The starting design is a 64-residue minibinder that lays its second helix across its target, a B30.2/SPRY domain-containing protein from Characiphysae. Nothing here is measured: every structure and outcome is a prediction.

Target sequence: MSRLWTVGRNWTPVTLDPNTAHPKLHLSDDLTAVEKRDQISSVPDNPERFDKSWCVLGSEGFNSGTHCWDVQVGDSDYWILGLIPESVTRKGYSFWNLVWSLGYSKSRDKYWIRCPGQSVLFLTPKEKLQRVRVQLDWDRGKLTFTDLLTNTHLHTITHTFTERLLPLFWIKSDYPLRILPC

Starting design: MKNKLTKEEKKEILKEFFKEFAKRVYIKYYKEYKKNGGKITKKQLKNILEEVYIMVTQEYGNLF

At one end of the contact, binder Glu50 forms a salt bridge with target Arg108, and binder Ile54 nestles among target Arg108, Trp112 and Phe122. Further along, the binder's Gln58 and Glu59 meet the target's Trp96 and Arg114. Each round makes replacements in the best design so far, called the parent.

Round 1 tries E51D+E59R, and honestly, the prediction looks like a step backward. In the parent, Glu51 hydrogen-bonds to target Ser119 and the Val120 backbone, while Glu59 pairs with target Arg114. The variant has no reliable pose, but aspartate may fall short of those partners, and arginine would bring like charges together.

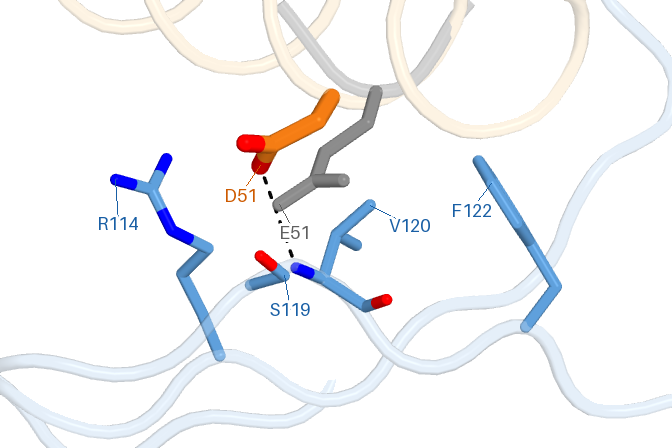
E51D beside target Arg114, Ser119, Val120 and Phe122, with the old side chain gray, the new one orange and target residues blue. In every panel, a dashed line is a polar contact in that particular model; only those that persist from model to model count as bonds in the text.

Round 2 examines E51D+E59M, and predicted binding shows a loss relative to the parent. Again the binder cannot be placed with confidence. Methionine is neutral, so repulsion at position 59 cannot explain both setbacks. The shorter side chain at 51 and the removal of Glu59 both remain suspects.

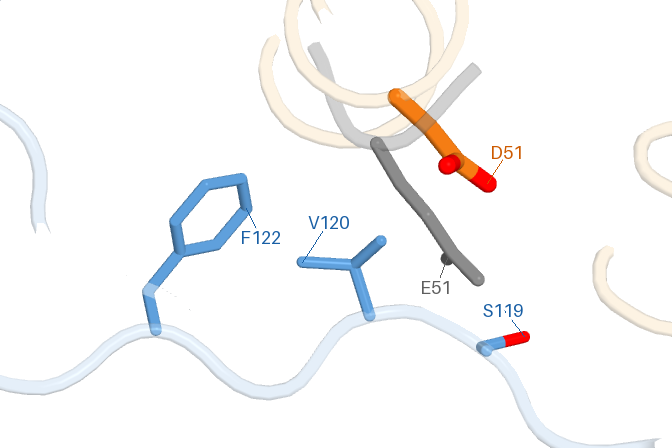
E51D near target Ser119, Val120 and Phe122.

In round 3, I54F+M55Y is predicted to underperform the parent. Binder Ile54 fills the space by target Trp112 and Phe122, and binder Met55 rests against target Arg114 and Val120. Two neighboring aromatic rings may be too bulky here, though there is no dependable pose to check.

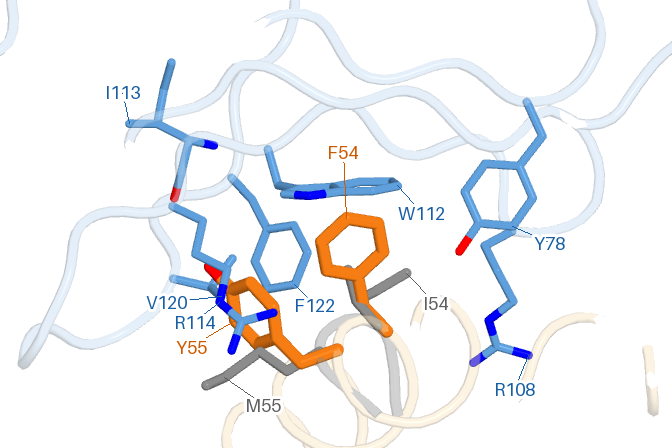
I54F+M55Y overlaid on the parent's pose, with target Arg108, Trp112, Arg114, Val120 and Phe122.

Round 4 brings E59N+N62S, which looks like an improvement in the model and becomes the parent. Binder Asn59 stays against target Trp96 and trades the Arg114 salt bridge for a hydrogen bond. Where binder Asn62 simply leaned on target Trp54, serine also touches target Ser53 and hydrogen-bonds to the Trp54 backbone and Trp170. A small hydroxyl seems to suit this spot, although neither replacement is tested alone. Elsewhere, binder Arg24 and Lys28 gain hydrogen bonds to target Asn97 and Ser119, respectively, and binder Gln58 switches its bond from target Arg114 to Ser101.

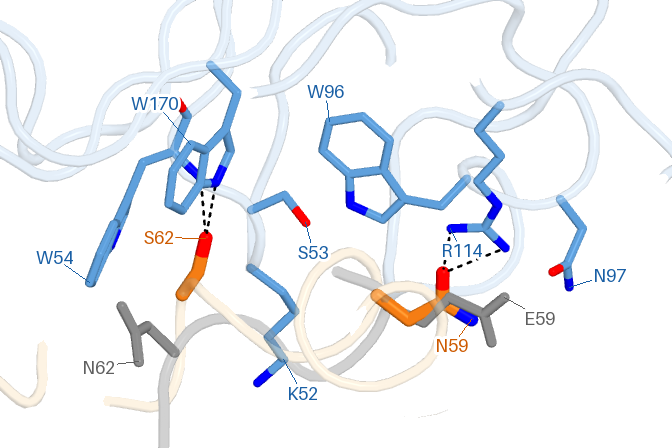
E59N+N62S with the old binder overlaid on the new pose, near target Ser53, Trp54, Trp96, Arg114 and Trp170.

For V52A+M55E in round 5, computed binding shows a large gain, and both replacements carry forward. Binder Glu55 keeps methionine's contact with target Val120 and the bond from its own backbone to target Arg114, then adds a hydrogen bond to the Val120 backbone as binder Glu51 gives one up. That new bond is a plausible cause. Binder position 52 makes no lasting target contact either way, but alanine could help by favoring the helix.

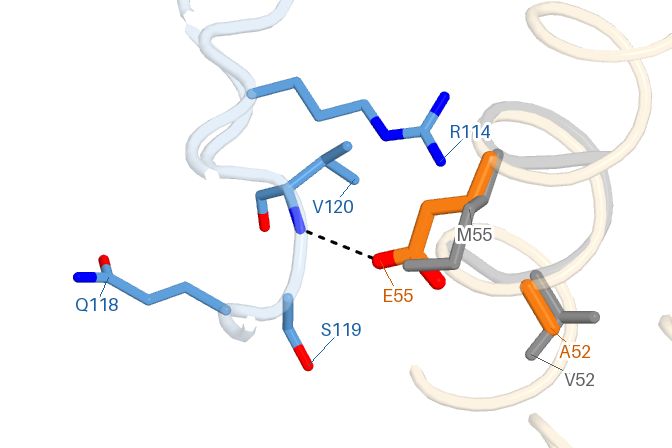
V52A+M55E with target Arg114, Gln118, Ser119 and Val120.

Set against the parent, round 6's G61Y+S62Y is predicted to fall far behind. Binder Gly61 only grazes target Trp54 and Trp170, and binder Ser62 hydrogen-bonds to both. No trustworthy pose emerges, but two tyrosines probably crowd a place where the helix runs close to the target.

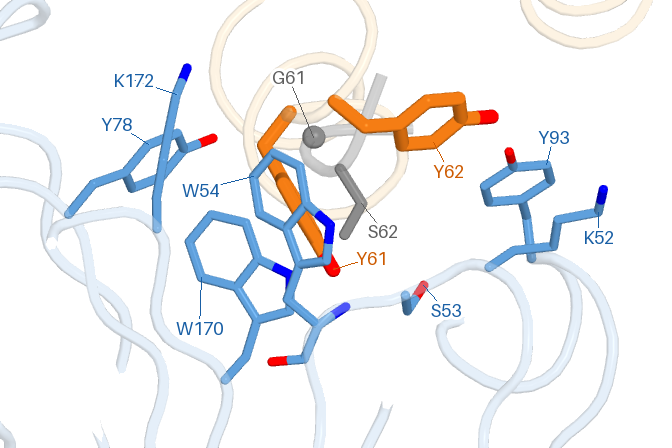
G61Y+S62Y overlaid on the parent's pose, near target Ser53, Trp54 and Trp170.

Round 7 tries T57M+N59M, and honestly, the prediction looks like a big step backward. Binder Thr57 hardly reaches target Tyr78, whereas Met57 lies against Tyr78 and Trp112 and bonds to Tyr78 through its backbone. Binder Met59 touches target Tyr93 and Trp96 but loses the hydrogen bonds that the parent's asparagine makes to target Asn97 and Arg114. The extra nonpolar contact may not repay those bonds.

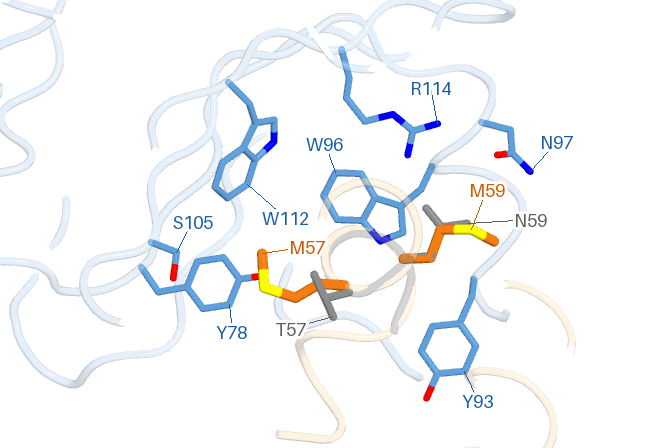
T57M+N59M among target Tyr78, Tyr93, Trp96, Asn97, Trp112 and Arg114.

Round 8 examines I54P+L63Y, and modelled binding shows a large loss, with no reliable pose. In the parent, Ile54 contacts target Arg108, Trp112, Val120 and Phe122, and Leu63 rests on target Tyr93. Proline lacks the backbone NH that a helix needs, making it the likelier culprit, though the tyrosine's share is unknown.

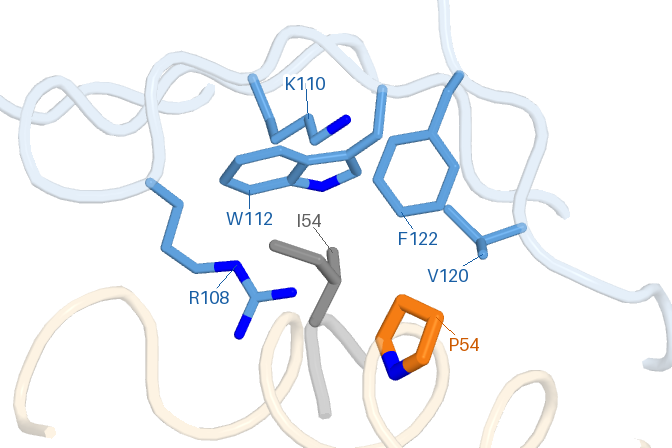
I54P beside target Arg108, Trp112, Val120 and Phe122.

In round 9, I54M+N59A is predicted to underperform the parent badly. Flexible methionine may fit the patch around target Trp112 less well than branched isoleucine, and alanine cannot make asparagine's side-chain bonds to target Asn97 and Arg114. With the pose uncertain, both explanations are inferences.

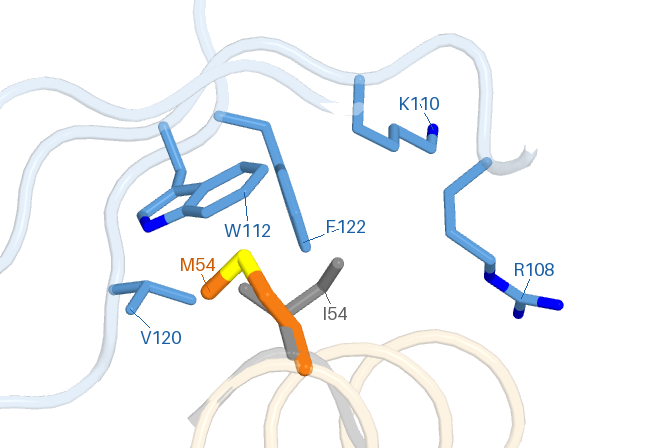
I54M overlaid on the parent's pose, with target Arg108, Trp112, Val120 and Phe122.

Round 10 brings M1Y+E55D, which looks like a major setback in the model. Binder Tyr1 settles against target Ile40, which methionine only brushed. Binder Asp55 forms a salt bridge with target Arg114 but lets go of Val120, and binder Arg24 and Lys28 lose their hydrogen bonds to the target. Binder Thr57 and Asn59 pick up contacts with target Tyr78 and Tyr93, yet glutamate's reach to Val120 may matter more than these additions.

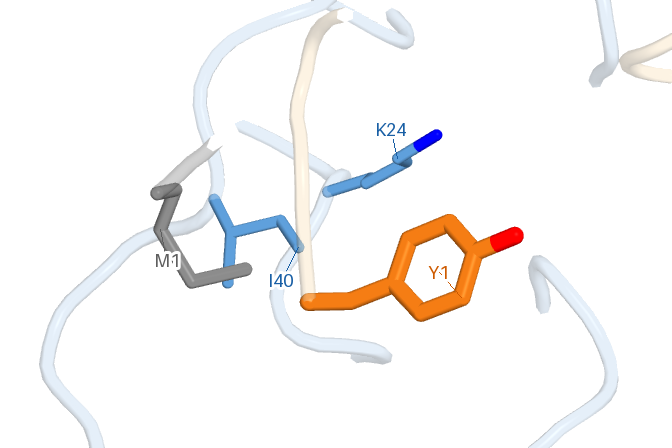
M1Y with the old binder overlaid on the new pose, near target Lys24 and Ile40.

For Q58M+N59H in round 11, predicted binding drops far below the parent's. Binder Gln58 sits against target Ile80, Trp96 and Arg114 and hydrogen-bonds to Ser101 and Trp112. Methionine has similar length but no amide, and histidine may not reproduce the bonding geometry of binder Asn59. The variant's placement is too uncertain to confirm either idea.

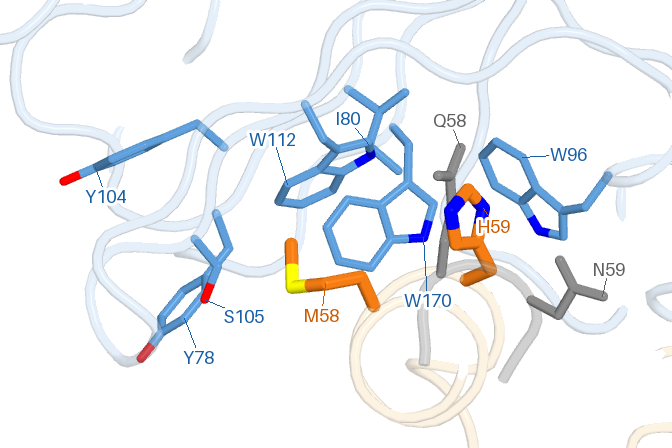
Q58M+N59H with target Tyr78, Ile80, Trp96, Trp112 and Trp170.

Set against the parent, round 12's E51Q+L63F is predicted to outperform it, and takes its place. Binder Gln51 still lies against target Val120 and Phe122, but its hydrogen bond moves from target Ser119 to the Val120 backbone. Binder Phe63 meets target Tyr93, as leucine did. A neutral amide may sit more comfortably by nonpolar residues, and two rings may pair well, but the contacts change too little to settle the cause.

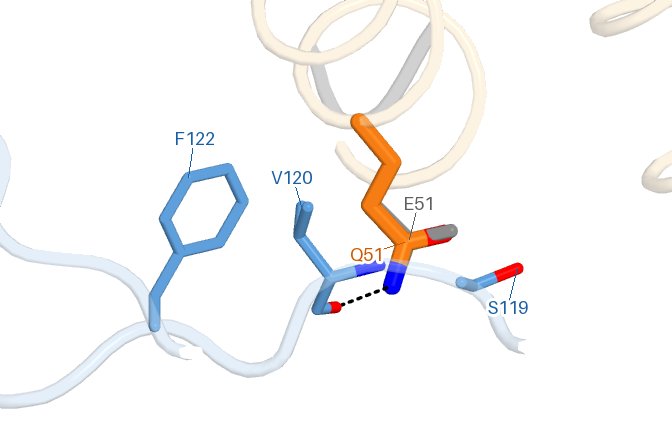
E51Q beside target Ser119, Val120 and Phe122.

Round 13 tries L5D+K28S, and honestly, the prediction looks like a wash, so the parent stays. Binder Ser28 preserves lysine's hydrogen bond to target Ser119, and binder position 5 loses only a glancing touch with target Lys52. Binder Glu9 gains a salt bridge to that lysine, while binder Glu50 swaps partners from target Arg108 to Lys110. These peripheral contacts appear adaptable.

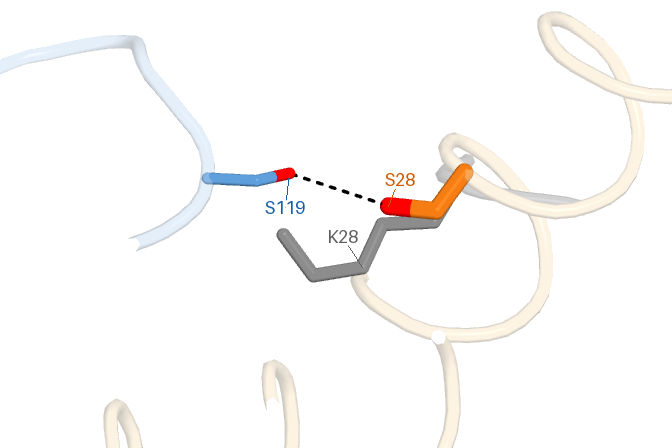
K28S beside target Ser119.

Round 14 examines Q58F+Y60D, and computed binding shows a large loss. Binder Phe58 holds on to target Trp96 alone, shedding glutamine's contacts with Ile80, Ser101, Trp112 and Arg114. Binder Asp60 only skims target Tyr93, where tyrosine had rested. The binder also shifts, and its Asn59 loses its hydrogen bonds, suggesting that the disruption spreads beyond the replaced residues.

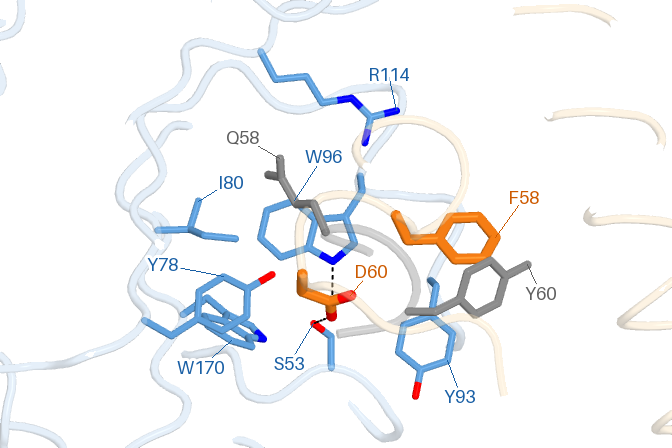
Q58F+Y60D among target Ile80, Tyr93, Trp96 and Arg114.

In round 15, E55A+Y60W is predicted to trail the parent by a wide margin, and yields no dependable pose. Alanine removes the side chain that reaches target Val120, which fits a role for binder Glu55. Tryptophan may also be awkwardly large where binder Tyr60 meets target Tyr93.

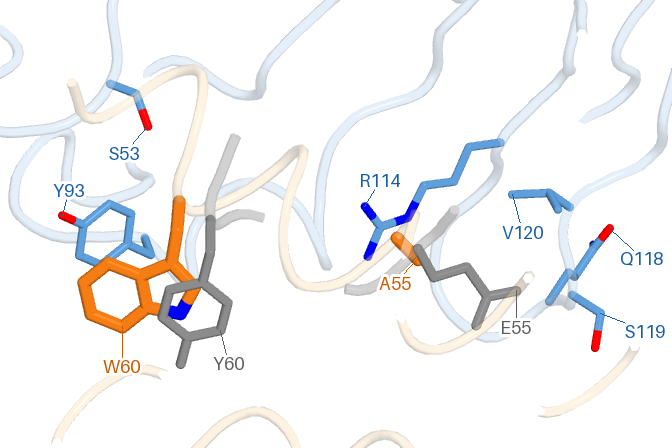
E55A+Y60W overlaid on the parent's pose, with target Tyr93, Arg114 and Val120.

Round 16 brings E55D+N59L, which looks like a big step backward in the model. Aspartate probably cannot reach the target's Val120 backbone, and leucine resembles asparagine in size but cannot make its bonds to target Asn97 and Arg114. The pose is unresolved, so this reading rests on the parent's contacts.

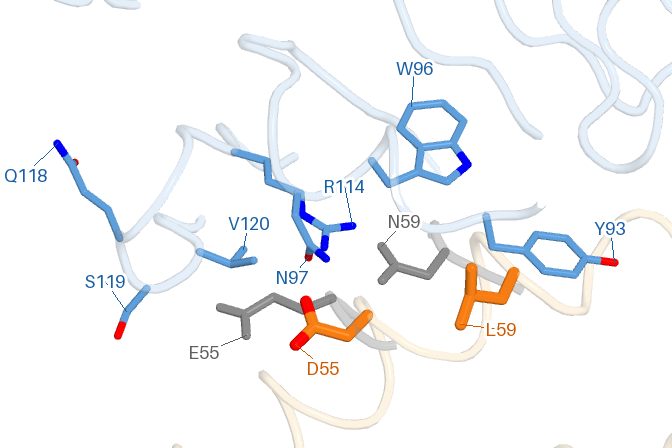
E55D+N59L with target Trp96, Asn97, Arg114 and Val120.

The best design is the one from round 12, carrying E51Q+V52A+M55E+E59N+N62S+L63F. It is predicted to bind far better than the start, and its interface is modelled with confidence.

Final design: MKNKLTKEEKKEILKEFFKEFAKRVYIKYYKEYKKNGGKITKKQLKNILEQAYIEVTQNYGSFF

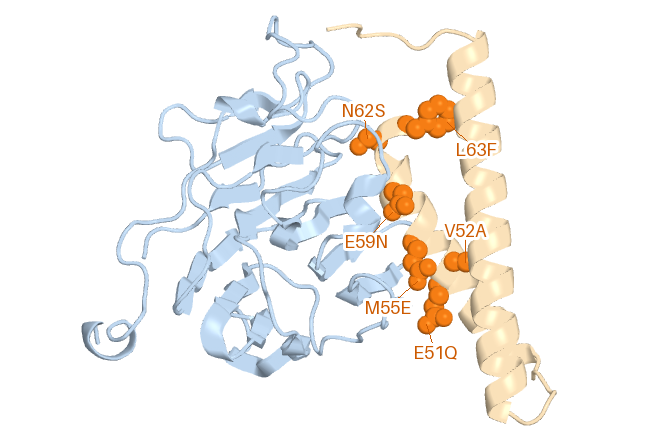
The final complex, with the target pale blue, the binder pale orange and side chains that differ from the start as orange spheres.

For this target, the predictions favor a helix that combines a compact nonpolar anchor with well-placed hydrogen bonds. The anchor is binder Ile54, against target Trp112, Val120 and Phe122. On the binder's polar side, they favor glutamate at 55 to reach the target's Val120 backbone, glutamine at 58 for target Ser101 and Trp112, asparagine at 59 for target Asn97 and Arg114, and a small serine at 62 for target Trp54 and Trp170. Around that core, they favor a neutral amide at binder position 51, with binder Tyr60 and Phe63 against target Tyr93.

Because the replacements come in pairs, each single-position preference is an inference. Still, the predictions argue against bulky rings at binder positions 54, 55, 58, 61 and 62, proline within the helix, shortened side chains at 51 or 55, and trading the amides at 58 and 59 for nonpolar groups.